# Substitutions in a minibinder against C. elegans HER-1

The target was HER-1, a secreted protein that promotes male development in Caenorhabditis elegans. The binding site combined helical surface with adjoining loops, and the binder was a helical miniprotein of 70 residues.

Target sequence: TLTKELIKDAAEKCCTRNRQECCIEIMKFGTPIRCGYDRDPKLPGYVYKCLQNVLFAKEPKKKINLDDSVCCSVFGNDQNDSGRRCENRCKNLMTSPSIDAATRLDSIKSCSLLDNVLYKCFEKCRSLRKDGIKIEVLQFEEYCNATFIQKRTFRGV

Starting binder: LSGFSKSEKKLYRSYREEFYEALEKYRKASDKEEKSRAKQRMQIVEHEMKQELPDMPKEIRVFRDELKAL

Co-folded model of the target and the binder:
């Protein structure tokens, strides 16, 4: 777990003085980066990256690139999830800088799936991004077989 | 700062203090990463001032001009 001293140090290094108490709170509770930084599309990336670099300085495997949150859109293709519950959970976890990567990914994986089909699509999206491919120019069907989505309705939900 | 509320003046002075502290760190920094972090702090403070003090554009422009001079 993250110590109180480390959380305070990260807030001091990464957040502006008037928002440091809010930054401490989001790190303490493991919630998305907000604190007013989310009102400008450029600012969450700066603060998010800084917070992760301080919190996980010697453990790069615990970090997630904020831009990978675009891959959460695969969960919007779950016909059994009318409230977009898993897409929203994915976005919240991917934008929460104080939760280690493995914990975030496990929670995303376990959200809605009998067989992990959409999670595999999520991971394929992230892999393509790591290879330098711009996901926003691809169609969902180019990296995900949507026919697997209908198997989740066999129990009548 | 005449014509602005007490709370606006207090907030502006807090941002100004933080900005110039970061500028001093930038000028005194001995390595590239310290300079980058100090400059990044100045940029974030300038953006935050625009969000929180929308009625003070002239007074905030001073800080953008300082950043351009770097």
């Amino acid at each position: 777990t993250l110590t109180k001293e480390l959380i305070k140090d990260a807030a001091e290094k990464c957040c502006t003085r008037n928002r440091q108490e809010c930054c401490i709170e989001i790190m303490k509770f493991g919630t998305p980066i907000r604190c007013g930084y989310d009102r400008d599309p450029k600012l969450p990336g700066y603060v998010y990256k800084c917070l992760q670099n301080v919190l996980f300085a010697k453990e790069p495997k615990k970090k997630i690139n904020l831009d990978d949150s675009v891959c959460c859109s695969v969960f919007g293709n779950d016909q059994n999830d009318s409230g977009r519950r898993c897409e929203n959970r994915c976005k919240n976890l991917m934008t929460s800088p104080s939760i280690d990567a493995a914990t975030r990914l496990d929670s995303i994986k376990s959200c809605s799936l009998l067989d992990n089909v959409l999670y595999k699509c999520f991971e394929k999206c992230r892999s393509l991004r790591k290879d330098g491919i711009k996901i926003e120019v691809l169609q969902f069907e180019e990296y995900c077989n949507a026919t697997f989505i209908q198997k989740r309705t066999f129990r009548g939900v | 700062l005449s014509g602005f509320s007490k709370s606006e003046k207090k907030l502006y002075r807090s941002y100004r203090e933080e900005f110039y502290e970061a500028l001093e760190k930038y000028r005194k920094a001995s390595d590239k990463e310290e300079k980058s972090r100090a400059k990044q702090r100045m940029q974030i403070v300038e953006h935050e001032m625009k969000q929180e003090l929308p009625d003070m554009p002239k007074e905030i422009r001073v800080f953008r001009d300082e950043l351009k001079a770097l």

On the target, the site spanned Glu12 to Arg19, the loop from Gly36 to Asp40, and a helical face from Lys42 to Val54. All structures and outcomes here came from computational prediction, not measurement. Each trial was compared with the parent sequence, meaning the best design up to that point.

## Trial 1: S30K/R41K

Binder Ser30 sat in a loop with no lasting target contact, while Arg41 in helix 2 hydrogen-bonded to the backbone of target Glu12 and Lys13. With lysine at both positions, predicted binding was weaker, and the pair was dropped. The variant could not be placed reliably on the target, so contacts offered no explanation.

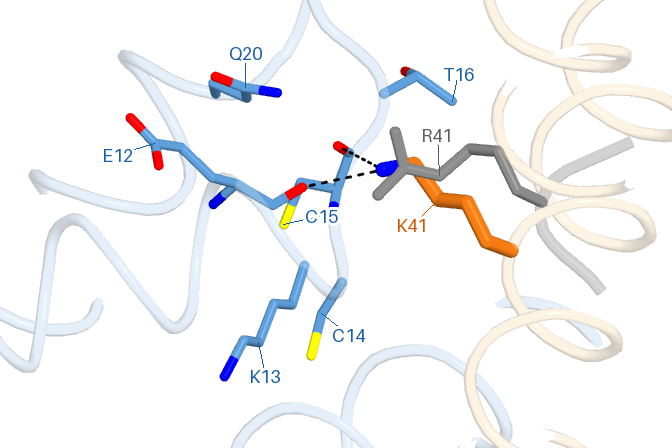
R41K is shown with the old side chain in gray, the new one in orange, and target residues including Glu12 and Lys13 in blue. Only one of the repeated predictions is pictured each time, with dashes for its possible hydrogen bonds; the text goes by what most predictions agree on, which may be fewer bonds.

## Trial 2: E18D/E24K/H47L

In binder helix 1, Glu18 lay against target Thr16 and Arg17 and hydrogen-bonded to the latter's backbone, whereas Glu24 had no regular partner. His47 in helix 2 rested on target Leu43. Predicted binding was essentially unchanged, and the parent sequence stayed.

Asp18 added a salt bridge to target Arg17, and Leu47 touched target Lys42, Leu43 and Tyr46. Losses elsewhere, including the hydrogen bond from binder Gln51 to target Arg19, may have offset these gains.

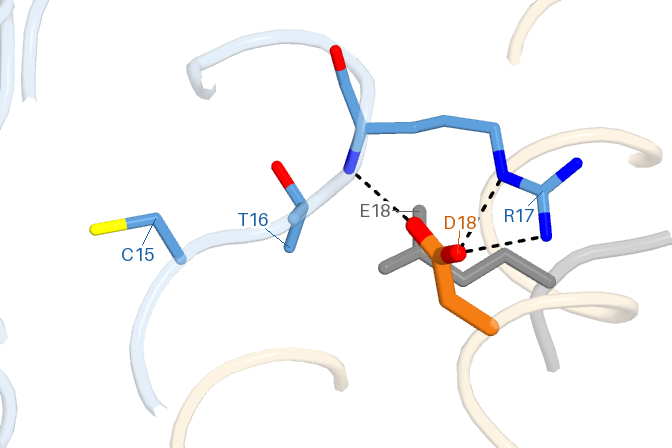
E18D is shown beside target Cys15, Thr16 and Arg17.

## Trial 3: Q40M/R41K/R64K

Binder Gln40 in helix 2 leaned on target Tyr46, Arg41 held the backbone of target Glu12 and Lys13, and Arg64 in helix 3 made no consistent contact. Replacing all three left predicted binding about level, and none was kept. The modelled arrangement was too uncertain to interpret.

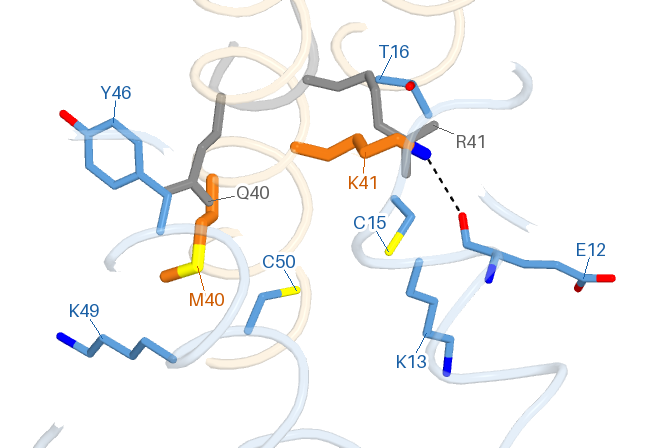
R41K and Q40M appear with target residues including Glu12, Lys13 and Tyr46.

## Trial 4: R41Y/H47F

Aromatic rings replaced binder Arg41, which donated hydrogen bonds to the target backbone, and His47, which touched target Leu43. Predicted binding weakened, so the starting design remained the parent sequence. No dependable binding geometry emerged. Tyrosine may have suited the backbone carbonyls less than a flexible cation did, but its effect was not isolated.

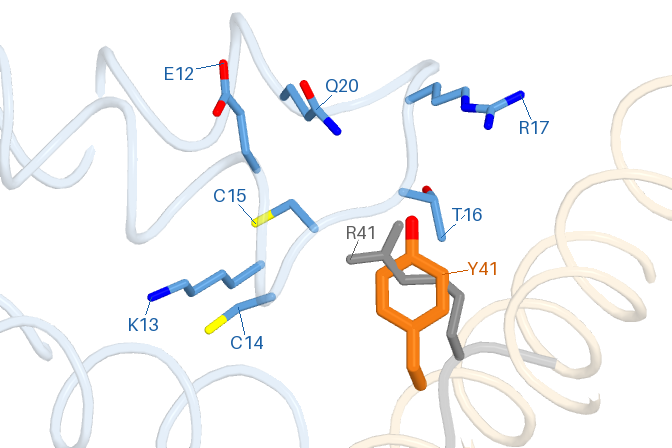
R41Y is drawn with target Glu12 through Arg17 and Gln20.

## Trial 5: E48L

Glu48 in binder helix 2 lay against target Thr16 and Arg19, making a hydrogen bond to the first and a salt bridge to the second. Leucine made no appreciable difference to predicted binding and was not adopted.

Leu48 nestled among target Thr16, Arg19, Tyr37 and Leu43. Its broader nonpolar contact plausibly compensated for the lost polar bonds.

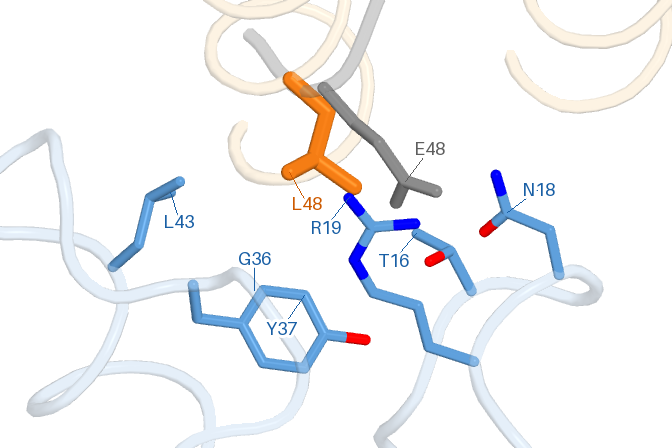
E48L is shown among target residues including Thr16, Arg19, Tyr37 and Leu43.

## Trial 6: E17A/E18D/R41K

Glu17 in binder helix 1 only grazed target Arg17, Glu18 contacted target Thr16 and Arg17, and Arg41 bonded to the backbone of target Glu12 and Lys13. Predicted binding was stronger, and this variant became the parent sequence.

Ala17 stayed marginal, while Asp18 kept the glutamate's contacts and added a salt bridge to target Arg17. Lys41 hydrogen-bonded to the backbone of target Glu12 and Cys15 and lay against Cys14. The shorter acid and the lysine may have fitted this stretch better together. Both had appeared in earlier combinations without benefit, so no single substitution could take the credit.

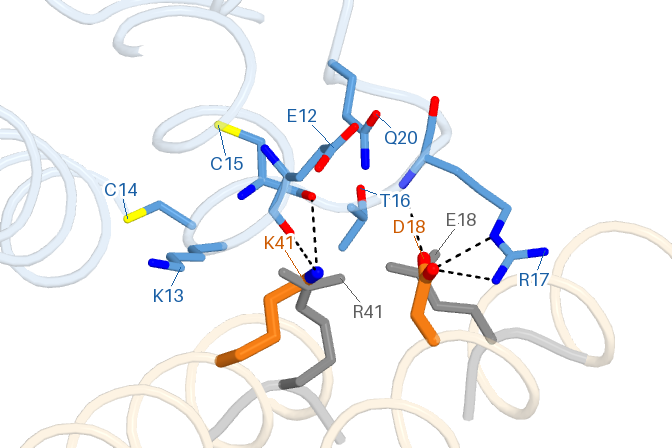
R41K and E18D are shown along target Glu12 through Arg17.

## Trial 7: H47R/E48Y/Q51Y

In the new parent sequence, binder His47 hydrogen-bonded to target Asp40 and touched Lys42 and Tyr46. Binder Glu48 engaged target Thr16, Arg19 and Leu43, and Gln51, further along helix 2, bonded to the backbone of target Gly36, Arg39 and Asp40. The triple substitution made predicted binding far weaker and was discarded.

The complex was too uncertain to assign contacts. Three larger side chains could have crowded the target loops while disrupting the hydrogen bonds there.

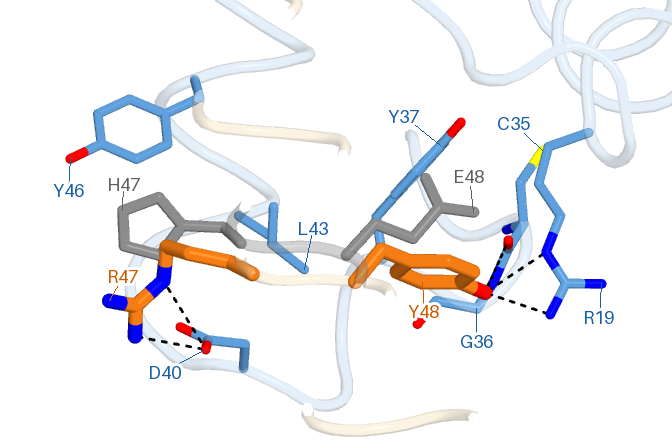
E48Y and H47R appear with target residues including Arg19, Asp40 and Tyr46.

## Trial 8: S14V/A17V/D18W

On binder helix 1, Ser14 brushed target Arg17 and Asn18, Ala17 skimmed target Arg17, and Asp18 held that arginine by a salt bridge and a backbone hydrogen bond. Predicted binding fell sharply, and the parent sequence stood.

The binder's placement became unreliable. Exchanging a small acid for a bulky indole was a plausible cause, although the valines, which favor helices poorly, may have contributed.

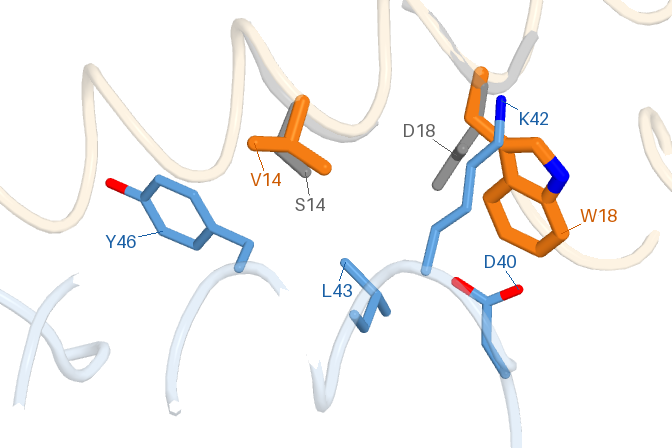
D18W and S14V are shown with target Asp40, Lys42, Leu43 and Tyr46, with the old binder superimposed on the new pose.

## Trial 9: S14Q/A17W/D18W

The same binder positions changed again: Ser14 and Ala17 at the fringe of the interface, and Asp18 against target Thr16 and Arg17. The result was much weaker predicted binding, and nothing was carried forward.

No trustworthy geometry was obtained. Sharing D18W with the previous trial pointed toward the loss of aspartate, without proving it responsible.

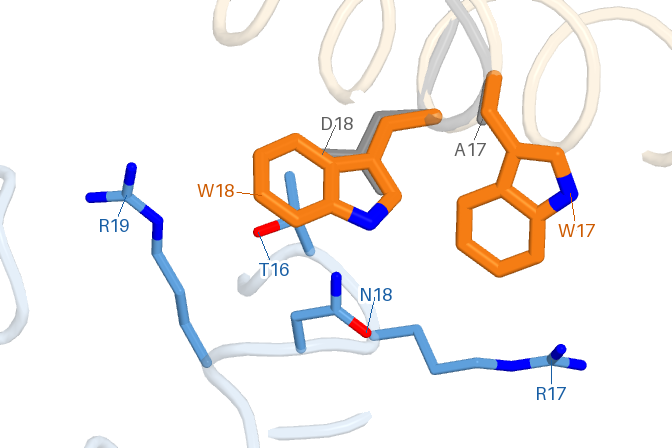
D18W and A17W are shown near target Thr16 through Arg19, with the old binder overlaid on the new pose.

## Trial 10: H47I

Isoleucine replaced binder His47, which bonded to target Asp40 and contacted Lys42 and Tyr46. Predicted binding held steady, and histidine was retained.

Ile47 sat against target Asp40, Leu43 and Tyr46 without the hydrogen bond, and binder Gln51 lost part of its grip on the target loop. Nonpolar contact seemed to balance those losses.

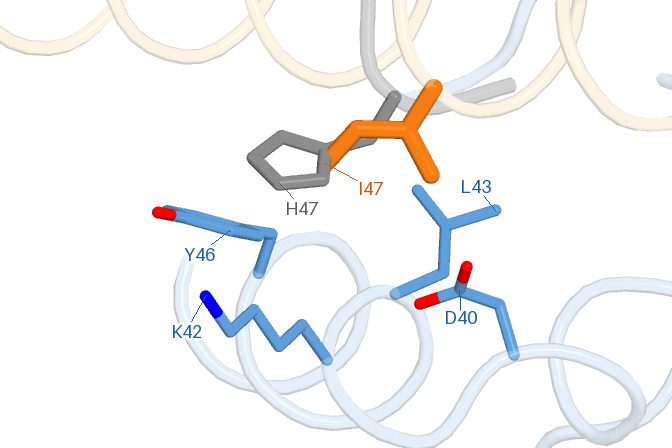
H47I is drawn with target Asp40, Lys42, Leu43 and Tyr46.

## Trial 11: D18Q/Q51H/E52Y

Binder Asp18 paired with target Arg17, Gln51 bonded to the target's loop backbone, and Glu52 in helix 2 formed salt bridges with target Arg19 and Arg39. Predicted binding was far weaker after these substitutions, which were set aside.

The prediction gave no credible placement. Removing two acids that faced arginines probably cost electrostatic attraction, though Q51H could also have mattered.

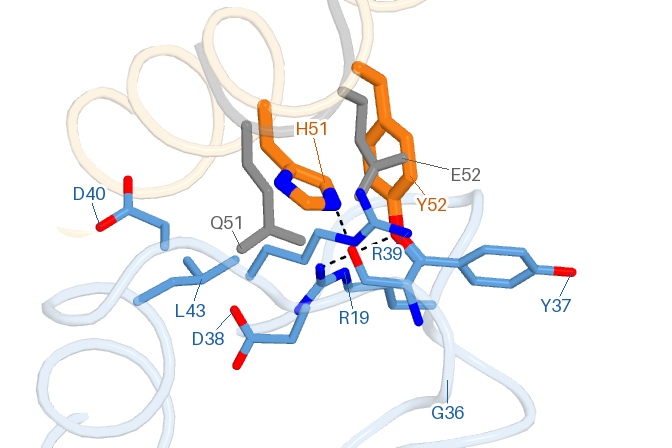
Q51H and E52Y appear beside target Arg19, Gly36 through Asp40, and Leu43.

## Trial 12: H47V

Binder His47, in contact with target Asp40, Lys42 and Tyr46, became valine. Predicted binding was probably weaker, so the parent sequence was kept.

Val47 touched target Leu43 and Tyr46, but binder positions 47 and 51 both lost their hydrogen bonds to target Asp40. Valine may have been too small to compensate as isoleucine had.

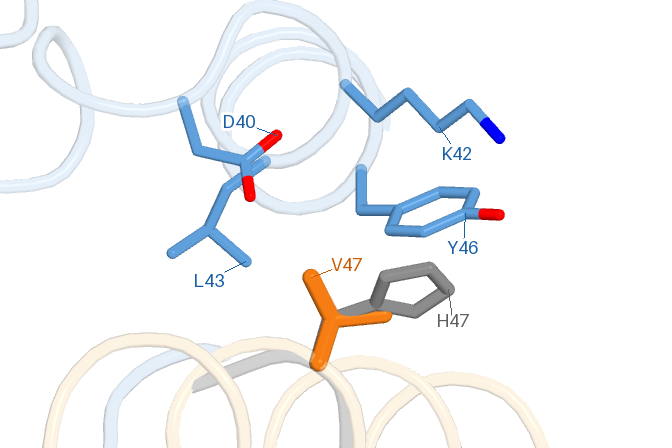
H47V is shown facing target Asp40, Lys42, Leu43 and Tyr46.

## Trial 13: R37L/H47L

Arg37 in binder helix 2 sat near target Lys13, another positive charge, while His47 contacted target Asp40, Lys42 and Tyr46. With two leucines, predicted binding became far stronger, and both entered the parent sequence.

Leu37 rested on target Val54, and Leu47 on target Leu43 and Tyr46. The likely explanation was relief of charge repulsion plus hydrophobic contact at both ends of the target's helical face. H47L had been part of a neutral combination in trial 2, which hinted at a role for R37L, but neither was tested alone.

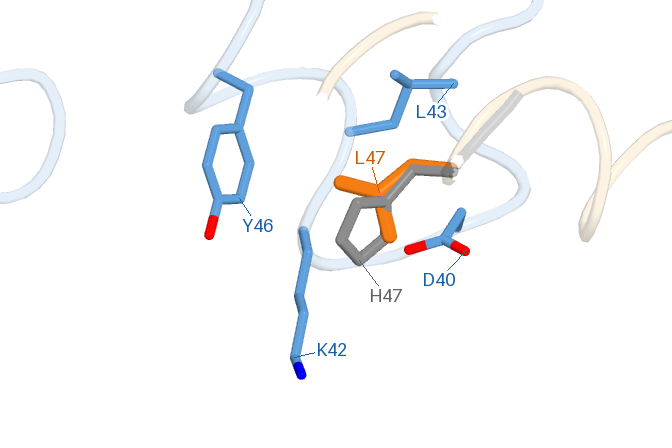
H47L is shown next to target Asp40, Lys42, Leu43 and Tyr46.

## Trial 14: P57K

Pro57 in binder helix 3 had no persistent contact with the target. Lysine there strengthened predicted binding and was carried forward.

Lys57 found no target partner either, although binder Ser14 gained a hydrogen bond to target Asn18. Local contacts did not explain the gain. Removing proline, which cannot donate a backbone hydrogen bond, may have steadied the helix.

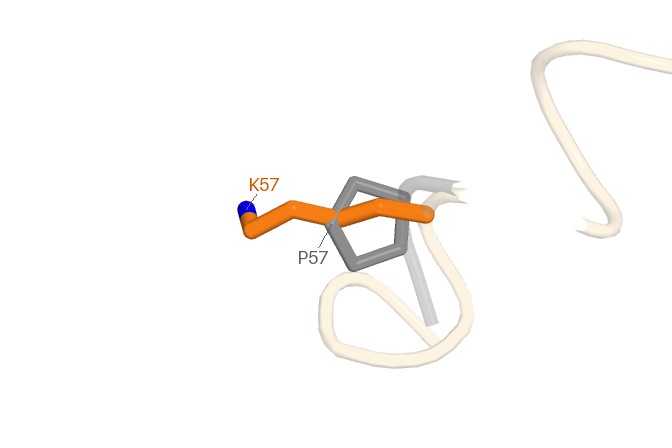
P57K is shown with no target residue near enough to draw.

## Trial 15: E8Q

Binder Glu8, a helix 1 residue without a stable target contact, became glutamine. Predicted binding stayed much the same, and the substitution was not kept.

Gln8 likewise stayed out of the interface, which probably explained the tolerance. Elsewhere, binder Lys25 gained a salt bridge to target Glu12, while binder Glu52 lost its bridge to target Arg39.

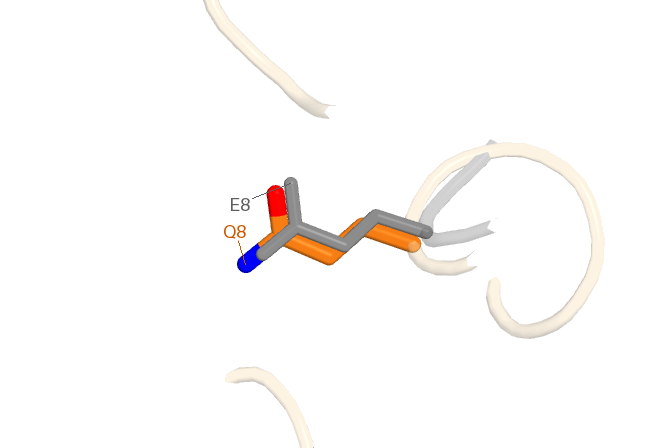
E8Q is shown with the target too distant to be drawn.

## Trial 16: A29T/E33H/Q43E

Neither binder Ala29, in a loop, nor Glu33, in helix 2, regularly touched the target, whereas Gln43 in helix 2 lay on target Tyr46. No clear shift in predicted binding followed, leaving the parent sequence intact.

Thr29 remained unengaged, His33 just reached target Asn53 and Ala57, and Glu43 still met target Tyr46. These positions seemed peripheral.

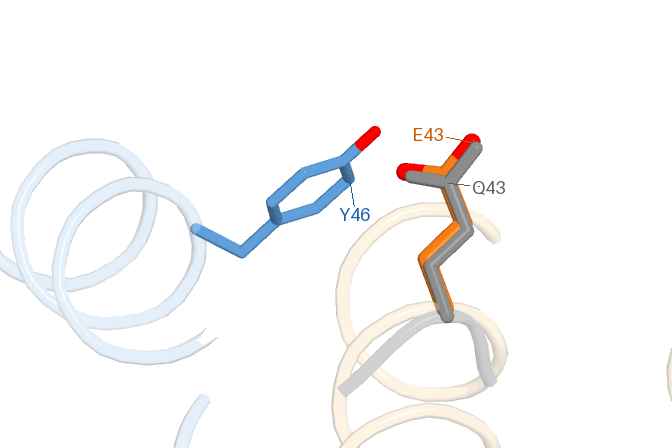
Q43E is drawn beside target Tyr46.

## Trial 17: Q43L

Leucine replaced binder Gln43, the neighbor of target Tyr46. Predicted binding was comparable, and glutamine stayed.

The leucine kept the tyrosine contact, while binder Gln40 lost a hydrogen bond to target Asn53 and binder Lys41 lost contact with target Lys13. Extra hydrophobicity here apparently brought no net benefit.

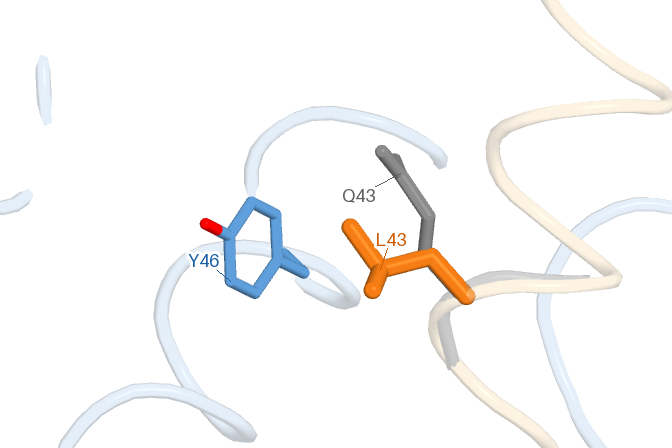
Q43L appears alongside target Tyr46.

## Trial 18: Q43K/E52Y

Binder Gln43 touched target Tyr46, and Glu52 paired with target Arg19 and Arg39. Predicted binding came out weaker, and the pair was rejected.

Lys43 still lay on target Tyr46. Tyr52 rested against target Arg19 and hydrogen-bonded to it and to the Gly36 backbone, but could not form salt bridges. Losing that charge pairing was the likelier cause, although lysine at 43 was never tested alone.

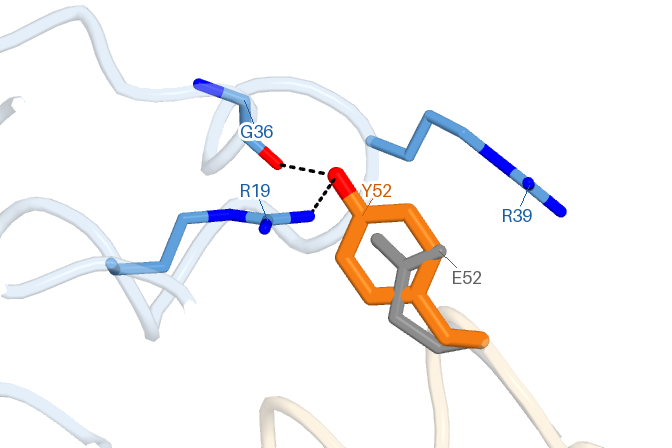
E52Y is shown with target Arg19, Gly36 and Arg39.

## The resulting design: E17A/E18D/R37L/R41K/H47L/P57K

The best design was the variant from trial 14, which also carried the substitutions from trials 6 and 13. Its modelled interface was confident, and its predicted binding was far stronger than that of the start.

Final binder: LSGFSKSEKKLYRSYRADFYEALEKYRKASDKEEKSLAKQKMQIVELEMKQELPDMKKEIRVFRDELKAL

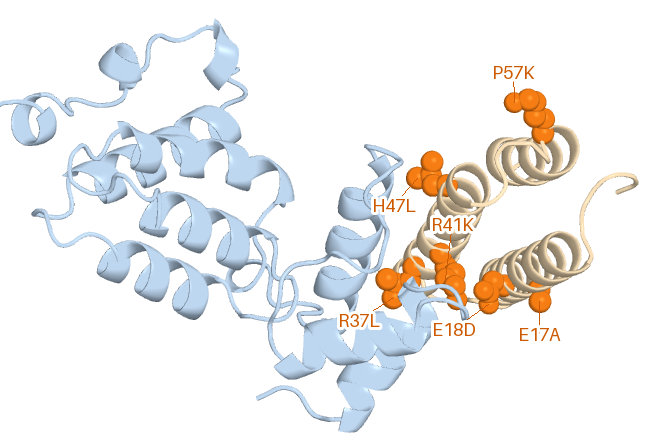
The whole final complex is shown with the target in pale blue, the binder in pale orange, and side chains that differ from the start as orange spheres.

## What the predictions favored against HER-1

Opposite the target's arginine-rich loops, the predictions favored acids on the binder: Asp18 and Glu21 for target Arg17, Glu48 for target Arg19, and Glu52 for target Arg19 and Arg39. Position 48 also tolerated leucine. Exposed target backbone suited flexible hydrogen-bonding side chains, namely binder Lys41 and Gln51, while binder Ser14 bonded to target Asn18.

Against the target's helical face, the favored side chains were aliphatic. Binder Leu37 covered target Val54, Ile44 met target Cys14, Tyr46, Val47 and Cys50, and Leu47 lay on target Lys42, Leu43 and Tyr46. Binder position 43 accepted glutamine, glutamate or leucine, and away from the interface lysine was preferred to proline at 57.

The predictions argued against combinations that put aromatic residues at binder positions 18, 41, 48, 51 or 52, and probably against valine at 47 or a positive charge at 37, next to target Lys13. Most of these preferences came from grouped substitutions, so they were firmer for whole patches than for single residues.